The target is a HAD-IA family hydrolase from Ectothiorhodospiraceae. The site lay across several of its loops and the neighbouring parts of helices and a strand.

Target sequence: MDKMASFKAMLFDLDGTLADTFPDLLVTLEESYREAGRLCPNESLSADRLRPFVSKGARSMVAAASDAELDPATIDAIHDRFLALYLEGIARKTRLYAGIEPLLEWLEGQGLPWGVVTNKLIDPALRLIGALGLDKRAACIVGGDSAARAKPHPEPMLLACERISIAPEDIVYVGDARTDIEAGRAVGSITVSAGWGYLDPADPPSGWGADIHVDSPRELLERAMRERIASPA

Starting binder, a nanobody: QVQLQESGGGLVQPGGSLRLSCAASGFIFGIAIMRWYRQAPGEEREFVAFITPSGAATNYADSVKGRFTISRDNGKNTLYLQMNSLKPEDTAVYFCVAEDRYGTDSWGQGTQVTVSS

Modelled complex:
């Protein structure tokens, strides 16, 4: 049997999987540092340096953007400003990746629920999903602070499965980072690595142990359409 | 304040049908995920069905799939459960449940469904 023959729901990471959020994250990060009275270190804000931290959450990005080791209180203050600024300018540059809308439409046409499991904090995640026109379509939204621990811990996946009342083994989880694949594997879900996301060249998807690798949302849709066999009721 | 009022329960013979309704108020119904749960005497609450805010996607417990249909009318703030081909095993109190944007559930008081010859 193909690995996507009988799944009952598809869950997605948000940043780097459903939506290209990095342009907004970069601008917001630069501004939050400036407001904290610190020079924006262009070298520290290189896109290539920061992409691996997107999946780890905004606080991790704030910490990674500094050339100098900052104390936790300073990181917290910049992170608080980052969140406020991000919410003010939600989805200015953020768009769904090409092929995501047809994939979501196909899932909905099949009657299959889909949802979001992200390390992004729940308030910015809800704001972003609303601004993208997805809030009435998603079956669940689990943020980085919705469970006691974030990905790669299995708890966010378990929370999502509980909310949609579908066993983890019947879930396809799609993400663009090792932490996504680890979280999905920890609960026994079918895991898909998204090759179009914010990949770390030093940790390529081939080493994550995902069940499936795809290079575009269109490829994911085509594979799901080919492999899925609707079970009799 | 969230209010969920179930109705439409009653006594029905095996093979019969019932339609449950849940009138909702005190929240924005059109962005809520809505569910039905049921509880038989001495048992834990059991998932029955859910429906996304737009109605585009649904999920059902295996025990009711093909017999029950969840639906919603966002213009009337009402959730429905059409129950066909009822079996004695379907006897339970049926609860309407609303989930807010943060995943917090609000529960109705329930309506009794009894399937007996």
């Amino acid at each position: 049997m193909d690995k996507m023959a009988s799944f009952k729901a598809m869950l997605f990471d948000l940043d780097g999987t459903l939506a290209d959020t990095f342009p907004d994250l970069l601008v917001t990060l630069e501004e939050s540092y400036r407001e904290a009275g610190r020079l924006c270190p262009n070298e520290s804000l290189s896109a290539d340096r920061l992409r691996p931290f997107v999946s780890k959450g905004a606080r991790s990005m704030v910490a990674a953007a500094s050339d100098a080791e900052l104390d936790p209180a300073t990181i917290d203050a910049i992170h608080d400003r980052f969140l406020a600024l991000y919410l003010e300018g939600i989805a200015r540059k953020t768009r769904l990746y090409a092929g995501i809308e047809p994939l979501l439409e196909w899932l909905e046409g099949q009657g299959l629920p889909w949802g979001v499991v992200t390390n992004k904090l729940i308030d910015p995640a809800l704001r972003l999903i609303g601004a993208l026109g997805l809030d009435k379509r998603a079956a669940c939204i689990v943020g980085g602070d919705s469970a006691a621990r974030a990905k790669p811990h299995p708890e966010p996946m378990l929370l999502a499965c509980e909310r949609i009342s579908i066993a983890p083994e019947d879930i396809v989880y799609v993400g663009d980072a090792r932490t996504d694949i680890e979280a999905g594997r920890a609960v026994g879900s079918i895991t898909v690595s998204a090759g179009w996301g914010y990949l770390d060249p030093a940790d390529p998807p081939s080493g994550w142990g995902a069940d499936i690798h795809v290079d575009s949302p269109r490829e994911l849709l085509e594979r799901a359409m080919r492999e899925r066999i609707a079970s009799p009721a | 304040q969230v209010q969920l009022q179930e109705s439409g329960g009653g006594l029905v013979q095996p093979g019969g049908s019932l339609r449950l309704s849940c009138a909702a108020s005190g929240f924005i119904f059109g962005i809520a995920i809505m569910r039905w749960y049921r509880q038989a005497p001495g048992e834990e609450r059991e998932f029955v069905a859910f429906i996304t805010p737009s109605g585009a996607a649904t999920n059902y417990a295996d025990s009711v799939k093909g017999r029950f249909t969840i639906s919603r009318d966002n213009g009337k703030n009402t959730l429905y459960l059409q129950m066909n081909s009822l079996k004695p095993e379907d006897t339970a109190v049926y609860f309407c449940v609303a989930e807010d944007r943060y995943g917090t559930d609000s529960w109705g008081q329930g309506t009794q469904v009894t399937v007996s010859s």

Residues are numbered sequentially along each chain, not by an antibody scheme. All interfaces were computer models, and the effects on binding were predicted from them rather than measured.

At the start, the binder's CDR2 lay against target residues P113, K136 and A139, CDR3 reached I122, D123 and L126, and CDR1 touched K136 and R163. This nanobody was the first running best, and each design was built on the running best of the moment.

## Design 1: S54G and A57R

Following S54G and A57R in CDR2, the target was predicted to be bound far worse than by the running best. Binder S54 had hydrogen-bonded to the backbone of target K136, and binder A57 had rested against target P113. The variant could not be placed reliably. Either the lost hydroxyl or the bulky, charged arginine could have been responsible.

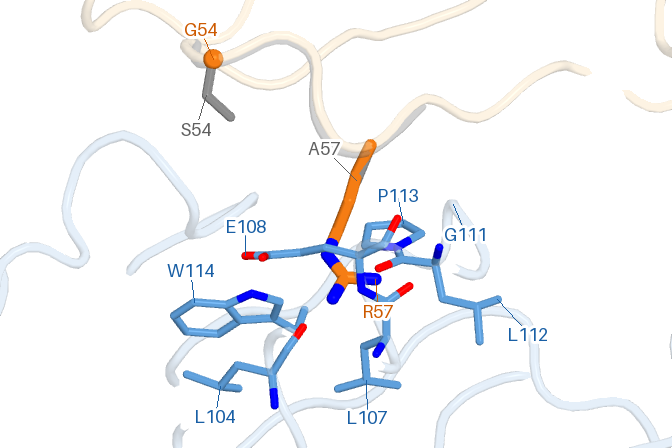
A57R and S54G overlaid on the earlier pose, with old side chains gray, new ones orange, and target residues, including E108 and P113, blue. Here and below, any dashes link polar atoms that lie close in one sampled model; the text goes by what most predictions agree on, which may be fewer bonds.

## Design 2: R101Y

For R101Y in CDR3, the computed verdict was a greatly impaired binder. The arginine had leaned on target L126. An aromatic ring can suit a leucine neighbour, but no dependable pose emerged, so the contacts left this loss unexplained.

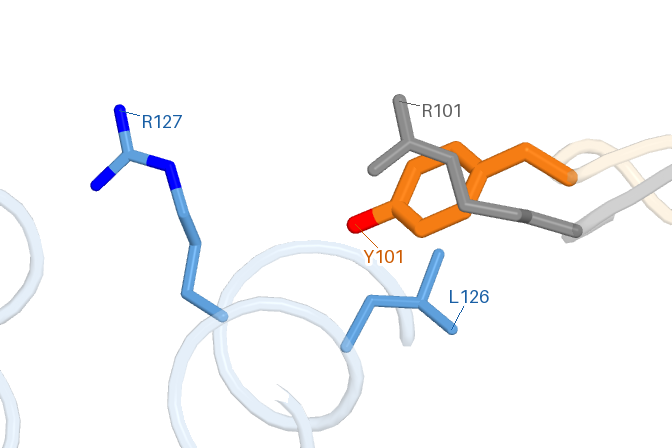
R101Y overlaid on the earlier pose, beside target L126 and R127.

## Design 3: P53T and S54Y

P53T and S54Y pushed predicted binding sharply downward. Both CDR2 residues had touched target K136, and their replacements had no trustworthy placement. Proline restrains a loop and serine fits tight turns, so the changes may have loosened or crowded this turn.

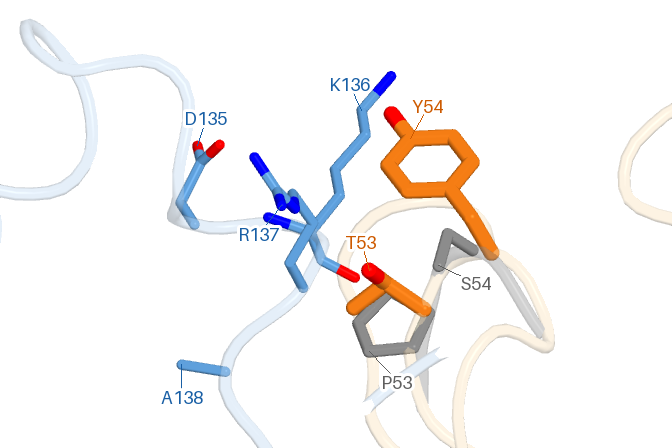
P53T and S54Y overlaid on the earlier pose, near target D135 through A138.

## Design 4: G30S and R101Y

Following G30S in CDR1 and R101Y in CDR3, the target was predicted to be bound better than by the running best. Where arginine had met only target L126, the tyrosine also lay against D135, A138, C140 and I141. It hydrogen-bonded to the backbone of target D135 and A138, while its own backbone bonded to target R163. This suggested a niche suited to a ring with a polar tip.

Binder position 30 only grazed target K136 before and after, yet R101Y alone had fared badly. The contacts did not explain the difference, though serine may have steadied a loop that glycine left flexible. Both changes were carried forward.

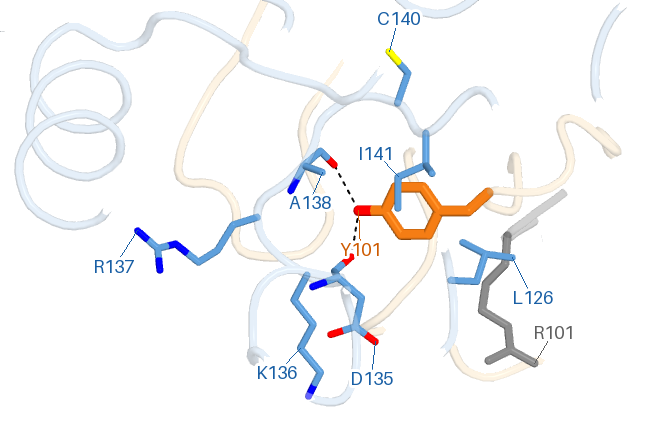
R101Y among target L126, D135, A138, C140 and I141.

## Design 5: F50W and Y102T

The F50W and Y102T variant was judged a much weaker binder in the prediction. In CDR2, F50 had covered target P113, A139 and I164. In CDR3, Y102 had lain against target I122 and L126 and hydrogen-bonded to D123. The new pose was uncertain: tryptophan may have been too large, threonine too short, or both.

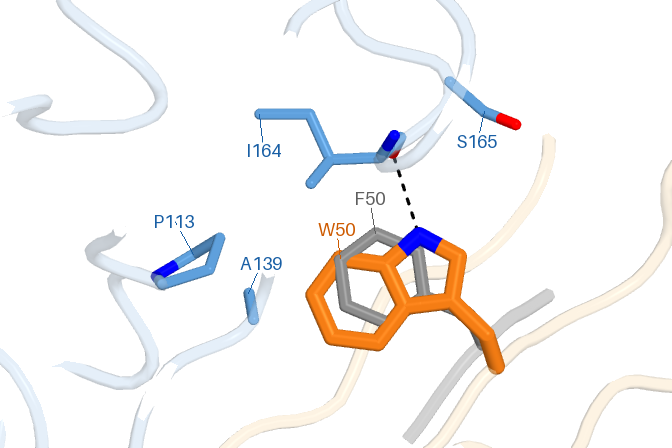
F50W beside target P113, A139, I164 and S165.

## Design 6: A56S and A57R

A56S and A57R drove modelled binding far down. These CDR2 alanines had touched target E108 and P113, respectively, and no reliable arrangement was found without them. A second loss involving A57R cast suspicion on the arginine, although it was never tested alone.

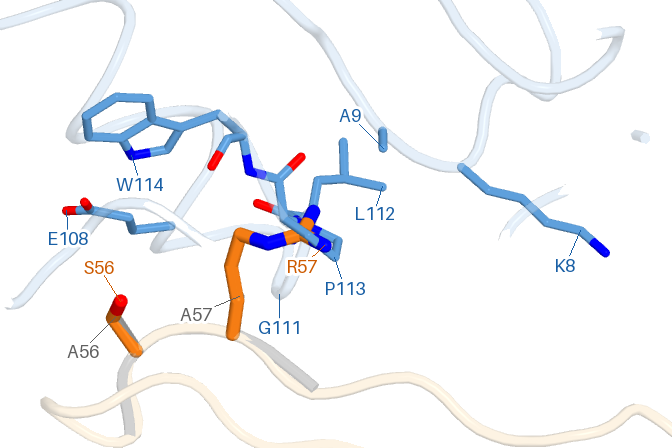
A56S and A57R overlaid on the earlier pose, near target K8, E108 and P113.

## Design 7: Y101V

With Y101V, the target was expected to be held far less well than by the running best. The model gave no credible pose. A short, branched valine probably could not span the space from target L126 to I141, and it had no hydroxyl to offer the backbone of D135 and A138.

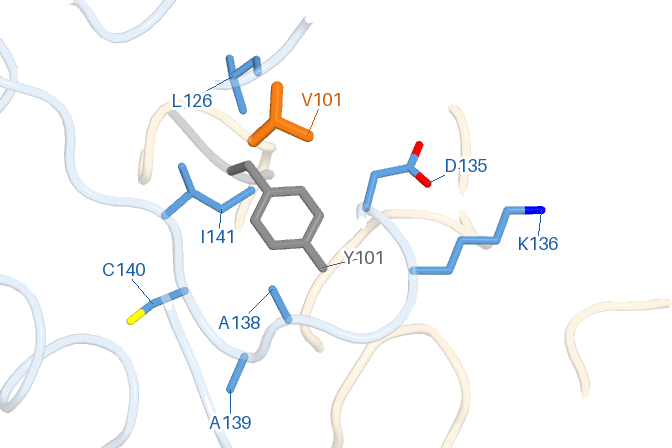
Y101V among target L126, D135, A138 and I141.

## Design 8: I31E and A56L

For I31E in CDR1 and A56L in CDR2, the predicted verdict was a severely impaired binder. Binder position 31 still touched target K136, and position 56 still touched target E108, so the contacts offered no clear cause. Glutamate gained no salt bridge to the lysine, a reminder that nearby opposite charges need not pair.

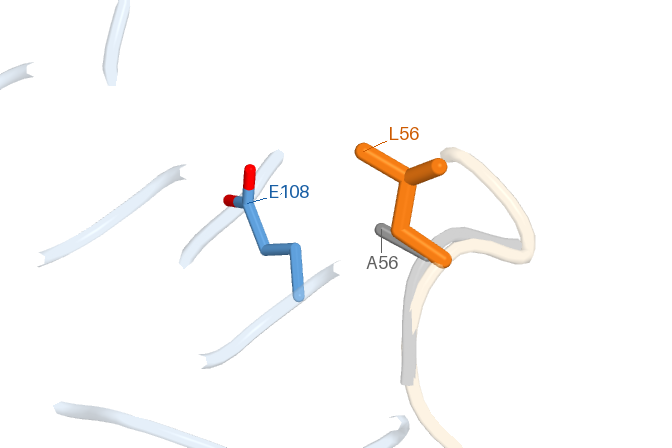
A56L beside target E108.

## Design 9: T52V

T52V in CDR2 moved predicted binding upward. Both threonine and valine sat against target A139. Valine has nearly the same shape, with a methyl in place of the hydroxyl, so it plausibly made a better partner for the nonpolar alanine. T52V joined G30S and R101Y in the running best.

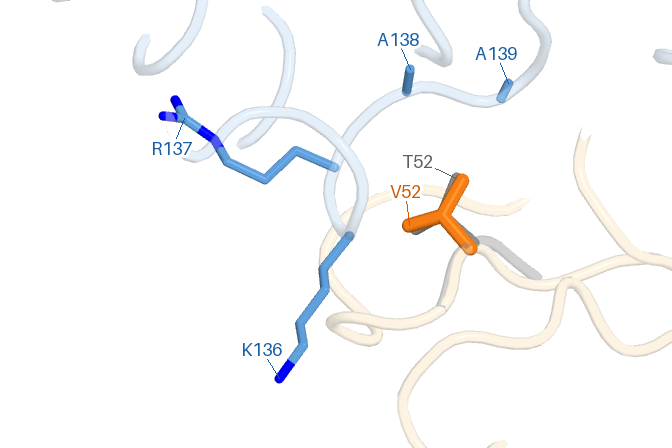
T52V near target K136 through A139.

## Design 10: I33Y and Y101F

After I33Y and Y101F, the target was predicted to be bound much more weakly than by the running best. I33 in CDR1 had only brushed target A138 and A139, and the variant's placement was unresolved. Phenylalanine lacked the hydroxyl with which binder Y101 could bond to the target backbone, but crowding at position 33 was also a possible cause.

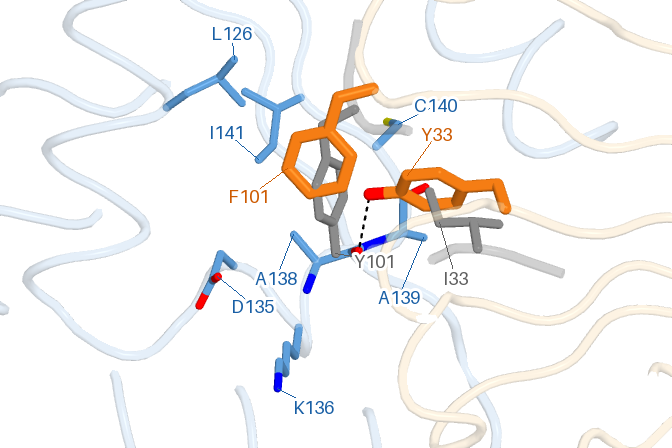
I33Y and Y101F near target L126, D135, A138 and A139.

## Design 11: S30H and Y101L

The S30H and Y101L variant came out as a far poorer binder in the model. Binder H30 gained packing and a hydrogen bond with target K136, and binder I33 settled against target A139. However, L101 kept only the contact with target L126. Losing the tyrosine's wider network probably outweighed those gains.

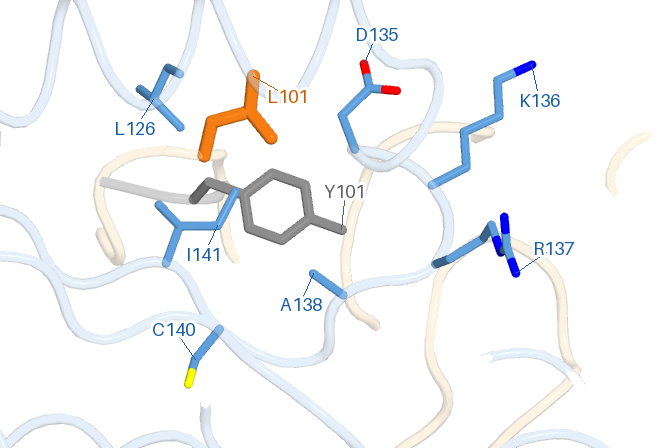
Y101L among target L126, D135, A138, C140 and I141.

## Design 12: F50Y

F50Y sent predicted binding steeply downward. The phenylalanine had occupied the nonpolar patch of target P113, A139 and I164, and adding just a hydroxyl left no convincing pose. The patch seemed to have little tolerance for extra size or polarity.

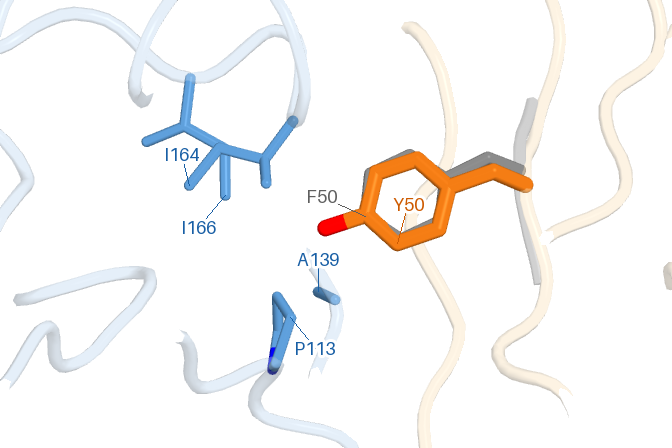
F50Y beside target P113, A139, I164 and I166.

## Design 13: S54G

Following S54G, the target was predicted to be bound about as well as by the running best. Glycine lost the side-chain hydrogen bond to target K136 but preserved the bond between the two backbones. The hydroxyl thus appeared dispensable, which pointed further toward A57R in design 1, albeit on a different background. The running best kept S54.

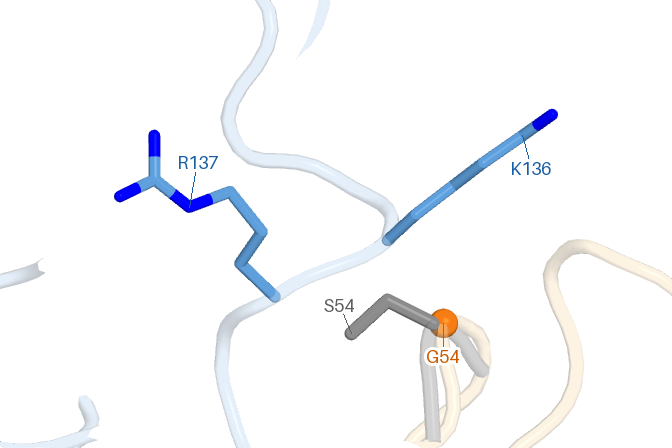
S54G beside target K136 and R137.

## Design 14: R35K and Y102L

For R35K in CDR1 and Y102L in CDR3, the computed verdict was a much worse binder. Lysine maintained the hydrogen bond to the backbone of target R163. Leucine still touched target I122 and kept its backbone bond to R163, but lost L126 and D123.

Next door, binder Y101 lost its contacts with target A138 and C140, although binder I33 gained packing with target A139. The two tyrosines may have supported each other, but a cost from R35K could not be excluded.

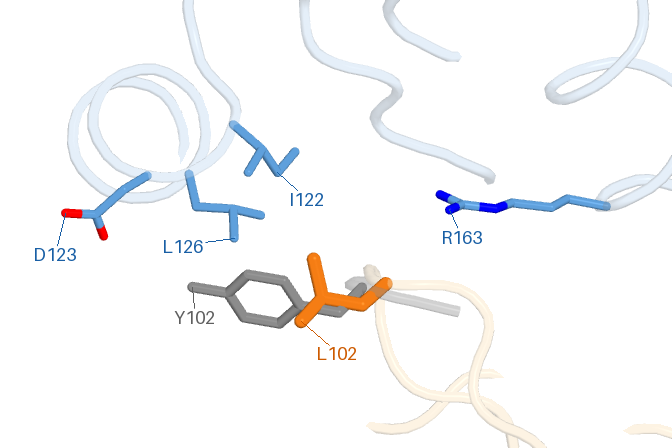
Y102L among target I122, D123, L126 and R163.

## Design 15: F50K and P53W

F50K and P53W in CDR2 lowered expected binding greatly. No secure pose showed what became of their contacts. Lysine would have brought a charge to the nonpolar patch around target A139, while tryptophan replaced a compact proline beside target K136. Either could have disrupted the fit.

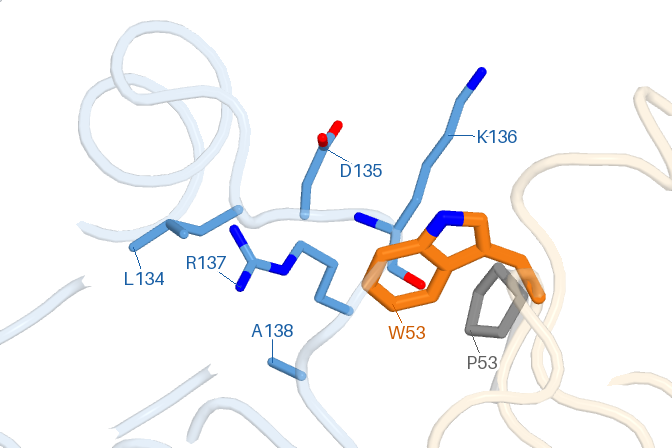
P53W overlaid on the earlier pose, near target L134 through A138.

## Design 16: R35Q and Y102F

After R35Q and Y102F, modelled binding to the target fell far below that of the running best. The new contacts could not be assigned with confidence. Phenylalanine could not supply the tyrosine's hydrogen bond to target D123, and the shorter glutamine may have failed to reach target R163. Neither change was isolated.

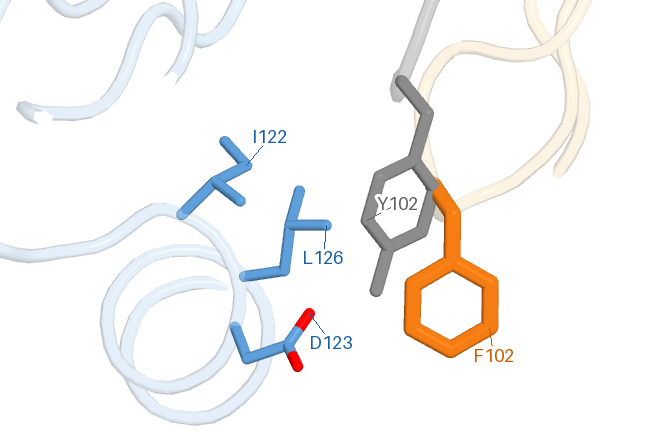
Y102F beside target I122, D123 and L126.

## The best design and its lessons

The best overall was design 9, carrying G30S, T52V and R101Y. It was predicted to bind far better than the starting nanobody, with a confidently modelled interface.

Final sequence: QVQLQESGGGLVQPGGSLRLSCAASGFIFSIAIMRWYRQAPGEEREFVAFIVPSGAATNYADSVKGRFTISRDNGKNTLYLQMNSLKPEDTAVYFCVAEDYYGTDSWGQGTQVTVSS

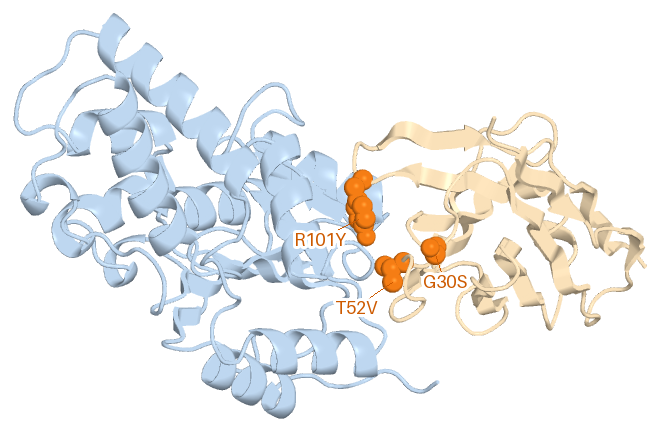
The whole final complex, with the target pale blue, the binder pale orange, and side chains that differ from the start as orange spheres.

The predictions favored two tyrosines in the binder's CDR3, each combining ring packing with hydrogen bonding. Y101 reached from target L126 to the backbone of D135 and A138, and helped only when accompanied by S30. Y102 covered target I122 and L126 while bonding to D123.

In the binder's CDR2, they favored nonpolar side chains of modest size: phenylalanine at 50 against target P113, A139 and I164, and valine at 52 against A139. Serine or glycine served at binder position 54, where the backbone bond to target K136 persisted. Binder I31, I33, R35, P53, A56 and A57 were best retained, though they were changed only in pairs.

The choices to avoid, by these predictions, were smaller or hydroxyl-free replacements for either tyrosine, a larger or more polar residue at 50, and probably arginine at 57 or bulky rings at 53 and 54.